Researcher: The target is a lipocalin-like domain-containing protein from Bacillaceae: MKRFMLFIILLFVLSACQSEPPKTKFIGETENWKAIAEVKTEEKKNKFILQYKGNEINSIGEFEFKLSSSNGQWGMGAIELNSDGTFKEENKNADTLSIFKASEKNVTIKWNDKEETFSLN

The starting minibinder is: MKKKIKLYVLEDGKLVELGEEENEEKLNEFKRIYKEKTGKEVDDDKLIDAYFELLKKYDGKPFRNIPFAVIYN

Predicted starting complex, target first:
């Protein structure tokens, strides 16, 4: 007759890999614009949102933006805001994912002969 | 250093990547037009700025409703 013996509690190693989790959401804001760049790691997607902060949404017309990082640049032009003053984009492109993951990113927005550049943190 | 330049169109609120052949054709067409209009070669590191220059300065009609992205590896 055999019996299971033994397992002593494994001790556990309190393995202290205590690095903070990678940042997945980056936000920046100026007088006229708010921008959010988000990495949805489990879905391997990224999401980009621009919000115009002024009241005259229809006065913006066509505009352009560029997201710049050490891993590359991504931008779009000849785009318009939705009626609620936002532009939203979501994609699964692995190459843009590396841009969104970068710890240092800037957004440049050009509209109506105006230009603003600001960091996402 | 190998650079990837991908062009997208916006369809129903979603970015749709151009096929490889159309992507190359559109990129070459852009670079040709840029040189014709400005006398300058496109600097790949500044491709997006060159694209915005053409949109603003030259109507940019062939590229107006095509989102433009530059991605490095």

Modeller: All structures and binding effects discussed here are computed, not measured.

Researcher: What does I48S do in the binder's second helix?

Modeller: Predicted binding is weaker, so the starting design remains the current lead. I48 rests against the target's K66, Q73 and W74, whereas the serine design has no reliable placement. Small, polar serine probably cannot fill that space.

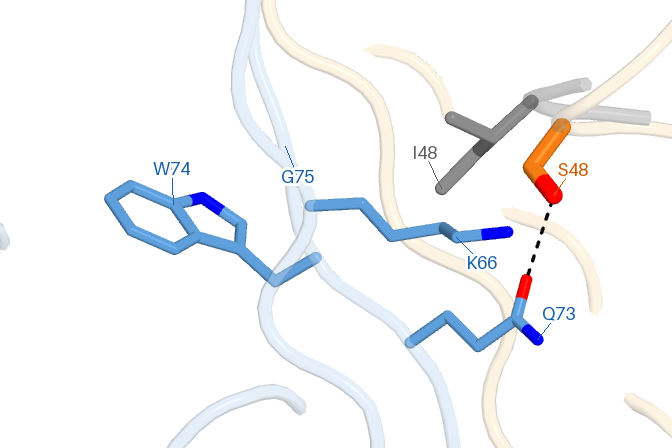
I48S beside target K66, Q73, W74 and G75, with the old side chain gray, the new one orange and the target blue. In every panel, a dashed line is a polar contact in that particular model; the description keeps to bonds found in a majority of the models.

Researcher: And K14F, in the second strand?

Modeller: It comes out ahead in the prediction and becomes the current lead. Lysine had no steady partner, but phenylalanine lies against the target's E90 and K92, and the binder's L15 gains backbone hydrogen bonds to them. The ring may steady this strand by covering their side-chain carbons.

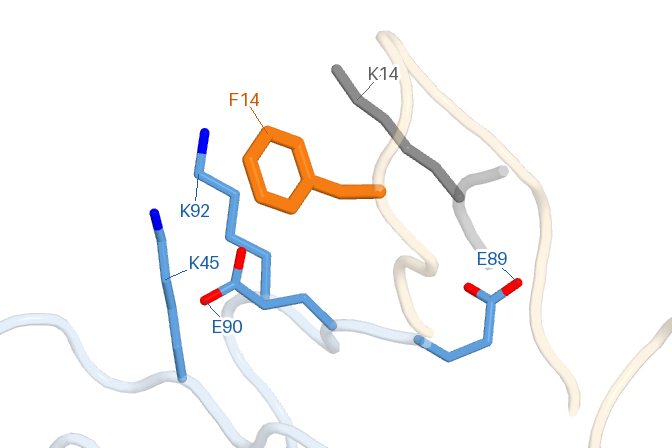
K14F with target K45, E89, E90 and K92.

Researcher: How about F52Y/Y72V, in the second helix and third strand?

Modeller: Predicted binding is far weaker than the current lead's, with no dependable pose. F52 covered the target's E64 to K66, M76 and G77, while Y72 lay along target S70 to G72. Burying a hydroxyl or losing the ring at 72 could be responsible.

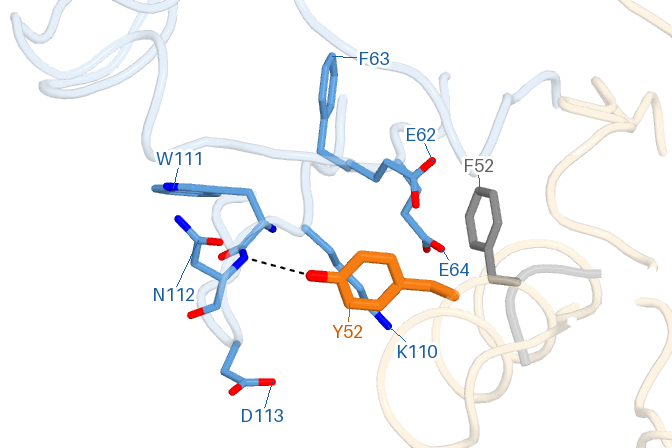
F52Y with target E62 to E64 and K110 to D113.

Researcher: What happens with K6N/K56Y, in the first strand and second helix?

Modeller: This design falls far behind in the prediction, and its position is uncertain. K6 formed a salt bridge with the target's D95, which neutral asparagine cannot replace. K56 only grazed target E64, but the changes cannot be judged separately.

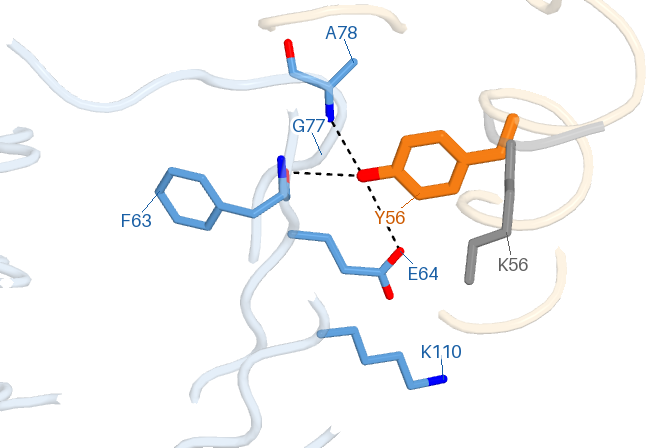
K56Y with target F63, E64, G77, A78 and K110.

Researcher: Does E17V/F68I, in the second and third strands, make a difference?

Modeller: Predicted binding is weaker. Valine removes a negative charge near the target's D95 and brushes its N93, while isoleucine keeps the backbone hydrogen bond to target G75. However, the binder's K4 loses its bridge to D95, and F14 leaves target E90 and K92. Those losses may outweigh any relief from repulsion.

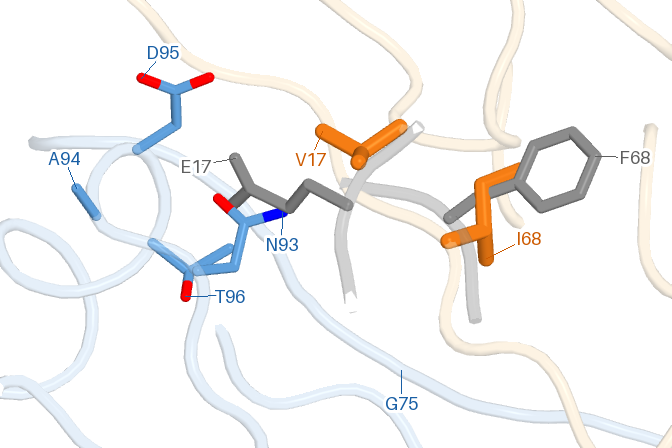
E17V/F68I with target G75 and N93 to T96.

Researcher: And E17Y alone?

Modeller: It comes out far behind in the prediction, without a trustworthy pose. Neither design that removes this glutamate benefits, despite its like charge near the target's D95. The contacts do not explain why.

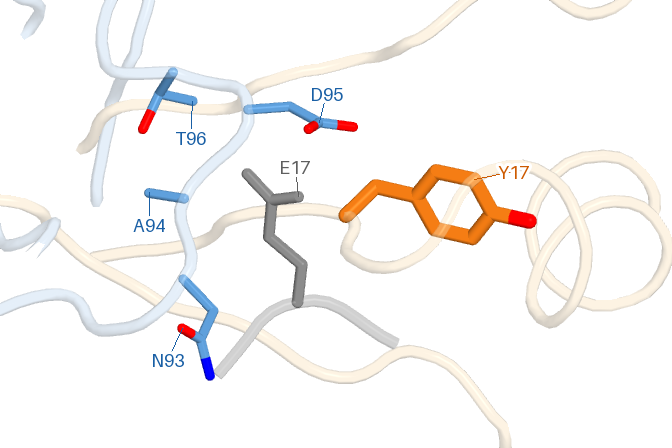
E17Y overlaid on the lead's pose, with target N93 to T96.

Researcher: What about N65L/A69M/I71M, in the third strand and the loop before it?

Modeller: Predicted binding is much weaker, and no clear arrangement emerges. N65 skimmed the target's M76 to I79, A69 sat against target W74, and I71 met target D95, T96 and I99. Longer methionines might crowd the strand, though no change is isolated.

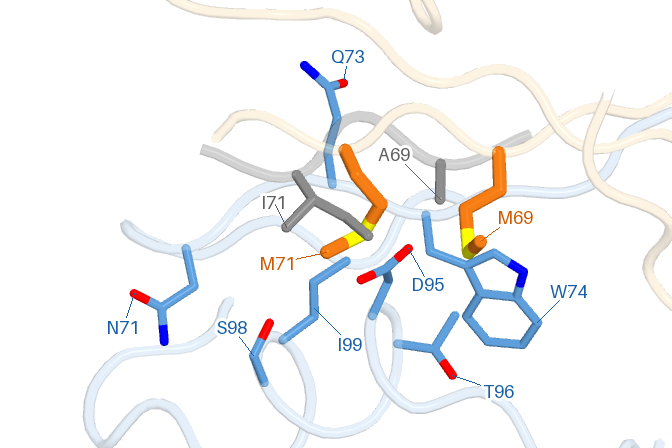
A69M and I71M with target N71, Q73, W74, D95, T96, S98 and I99.

Researcher: How does F52Y/N65Y/Y72E fare?

Modeller: The prediction puts it far behind, with no settled pose. It adds a hydroxyl to the ring by the target's F65 and M76, enlarges a lightly contacting loop residue, and replaces the ring along target S70 to G72 with a charge. Both F52Y designs also lose Y72, so the cause remains open.

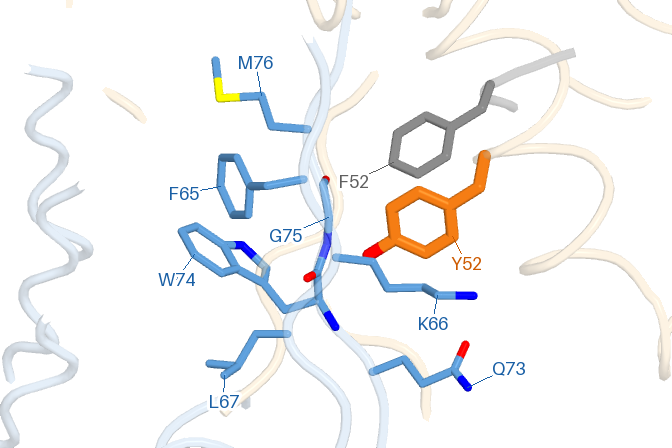
F52Y overlaid on the lead's pose, with target F65 to L67 and Q73 to M76.

Researcher: What does K4R/F14W do in the first two strands?

Modeller: It gives weaker predicted binding. Arginine preserves the salt bridge to the target's D95, and tryptophan adds target K45 to the contacts with E90 and K92. Yet the binder's L15 loses its backbone hydrogen bonds, perhaps because the larger ring displaces the strand.

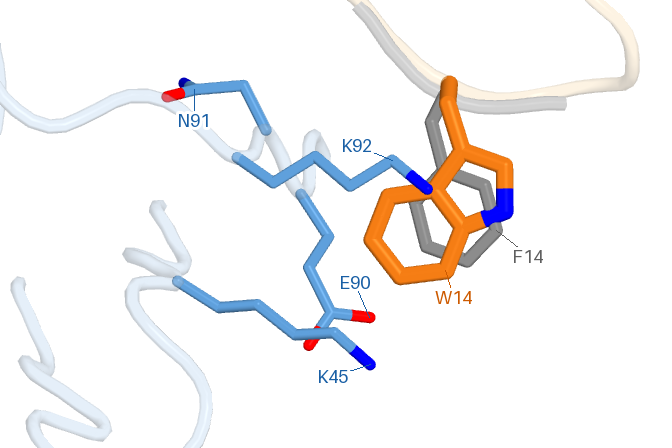
F14W with target K45 and E90 to K92.

Researcher: And Y51F, in the second helix?

Modeller: Predicted binding is far weaker, and the placement becomes unreliable. Y51 lies against the target's M76 and hydrogen-bonds to the backbone of its G77. Only the hydroxyl is removed, suggesting that this polar anchor matters in the current lead.

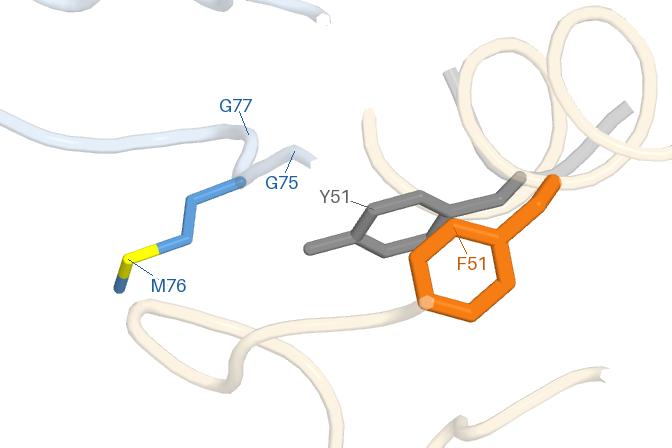
Y51F with target G75, M76 and G77.

Researcher: What comes of F52I/P67L, in the second helix and third strand?

Modeller: It comes out far ahead in the prediction and is now the current lead. Isoleucine retains only the target's E64 from phenylalanine's broad footprint, while leucine adds target G75 to proline's contacts with W74 and M76. The binder's L10 reaches target M76, and its D45 and I48 engage target Q73, although F14 lets go of target E90 and K92. The pair may seat the binder more snugly on the central strand, but neither change earns the credit alone.

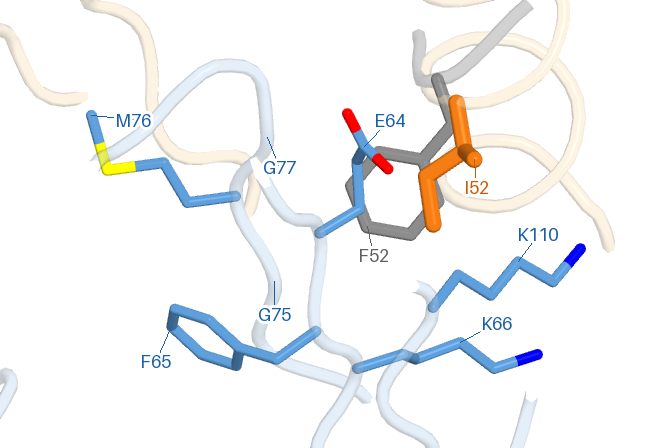
F52I with target E64 to K66, G75 to G77 and K110.

Researcher: How about L55S/I66S/A69F, in the same helix and strand?

Modeller: Predicted binding is much weaker, with no credible pose. L55 covered the target's G77 and A78, I66 lightly met target G75 and M76, and A69 grazed target Q73, W74 and T96. The serines remove hydrophobic surface, and phenylalanine may be too bulky.

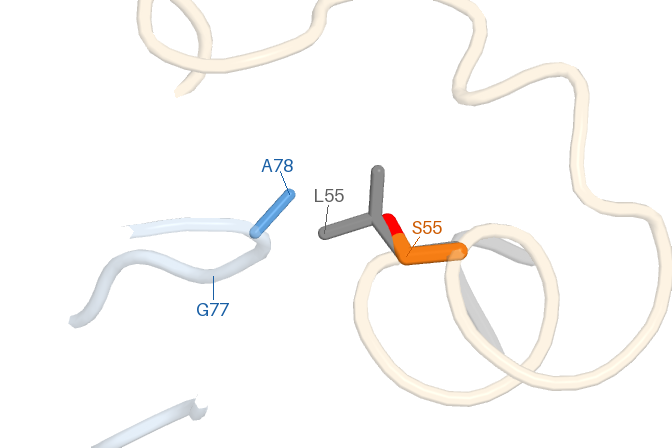
L55S overlaid on the lead's pose, with target G77 and A78.

Researcher: And K3I/F14K/D45E, in the first two strands and a loop?

Modeller: Predicted binding is stronger, making this the current lead. Position 3 still has no steady partner, 14 still brushes the target's E89, and 45 keeps a hydrogen bond through its backbone to target Q73. These contacts do not explain the gain. F14 had already lost its earlier packing, which may make lysine acceptable again.

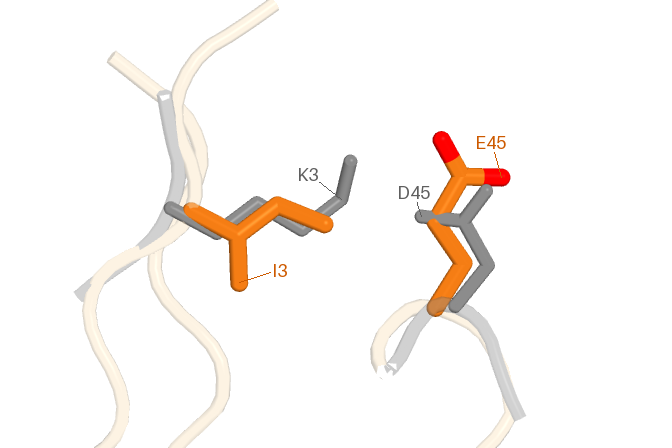
K3I and D45E, with no target residue near enough to be drawn.

Researcher: What does D49S/I52G/R64E do in the second helix and following loop?

Modeller: It lands far behind in the prediction, with no clear docking position. The changes remove D49's salt bridge to the target's K66, I52's contact with target E64, and R64's bridge to target E62. The new glutamate may repel E62, and glycine may loosen the helix.

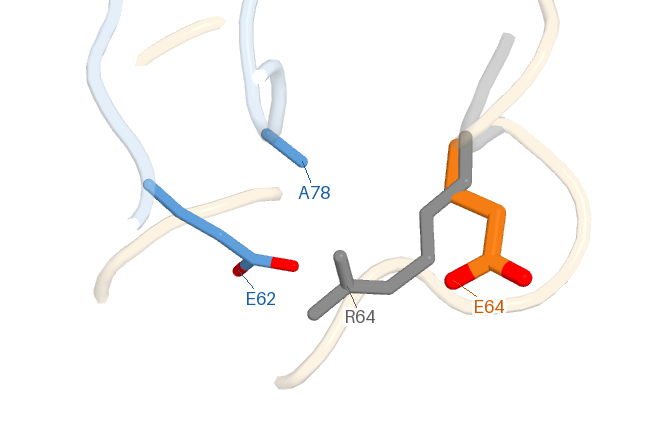
R64E overlaid on the lead's pose, with target E62 and A78.

Researcher: And I52K/R64H?

Modeller: Predicted binding is far weaker, and the pose is uncertain. Lysine might seem suited to the target's E64, but it replaces a hydrophobic contact. Histidine, shorter and mostly neutral, probably cannot maintain arginine's bridge to target E62. Either could be costly.

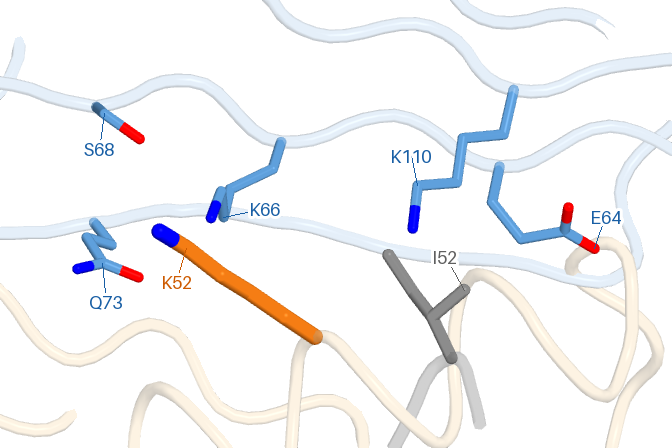
I52K overlaid on the lead's pose, with target E64, K66, S68, Q73 and K110.

Researcher: What about L67K?

Modeller: This design comes out far behind in the prediction. Leucine spanned the target's W74, G75 and M76, but lysine keeps only M76. The binder's L10 and L55 also lose target M76 and A78, respectively. A charge probably fits poorly on this nonpolar patch.

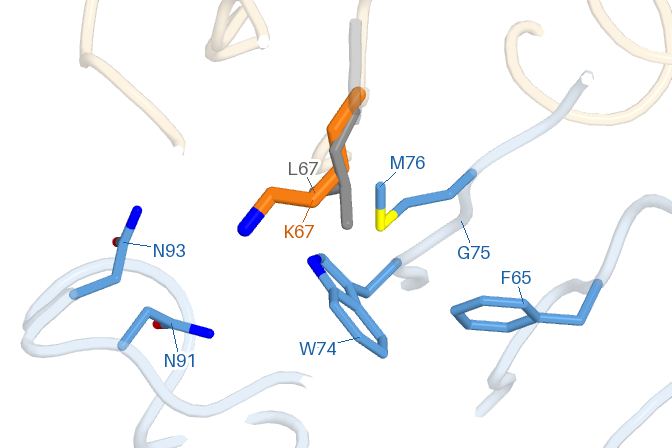
L67K with target F65, W74 to M76, N91 and N93.

Researcher: Which design is best overall?

Modeller: The one carrying K3I/D45E/F52I/P67L, with position 14 back to lysine. Its modelled interface is confident, and its predicted binding is far stronger than the starting design's.

Its sequence is: MKIKIKLYVLEDGKLVELGEEENEEKLNEFKRIYKEKTGKEVDDEKLIDAYIELLKKYDGKPFRNILFAVIYN

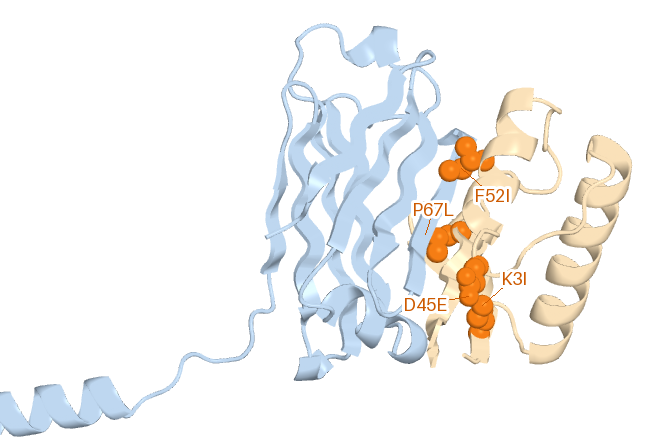
The final complex, with the target pale blue, the binder pale orange and side chains that differ from the start as orange spheres.

Researcher: What does this target want from a binder?

Modeller: The predictions favor a strand paired with the target's N71 to G75 through the backbones of binder F68, V70 and Y72. Around it, they favor hydrophobic cover of target W74 to A78 by binder L10, I48, L55 and L67, with tyrosine at 51 and isoleucine at 52 alongside that L67.

At the edges, the favored design pairs opposite charges: binder K4 with target D95, binder D49 with target K66, binder K56 with target E64, and binder R64 with target E62. These pairs are not tested individually.

The clearest changes to avoid are serine at 48, phenylalanine at 51, lysine at 67 and tyrosine at 17. Combined changes also caution against enlarging A69 or replacing R64 or Y72. An aromatic ring at 14 is favored only in some settings, so its value appears to depend on how the rest of the binder sits.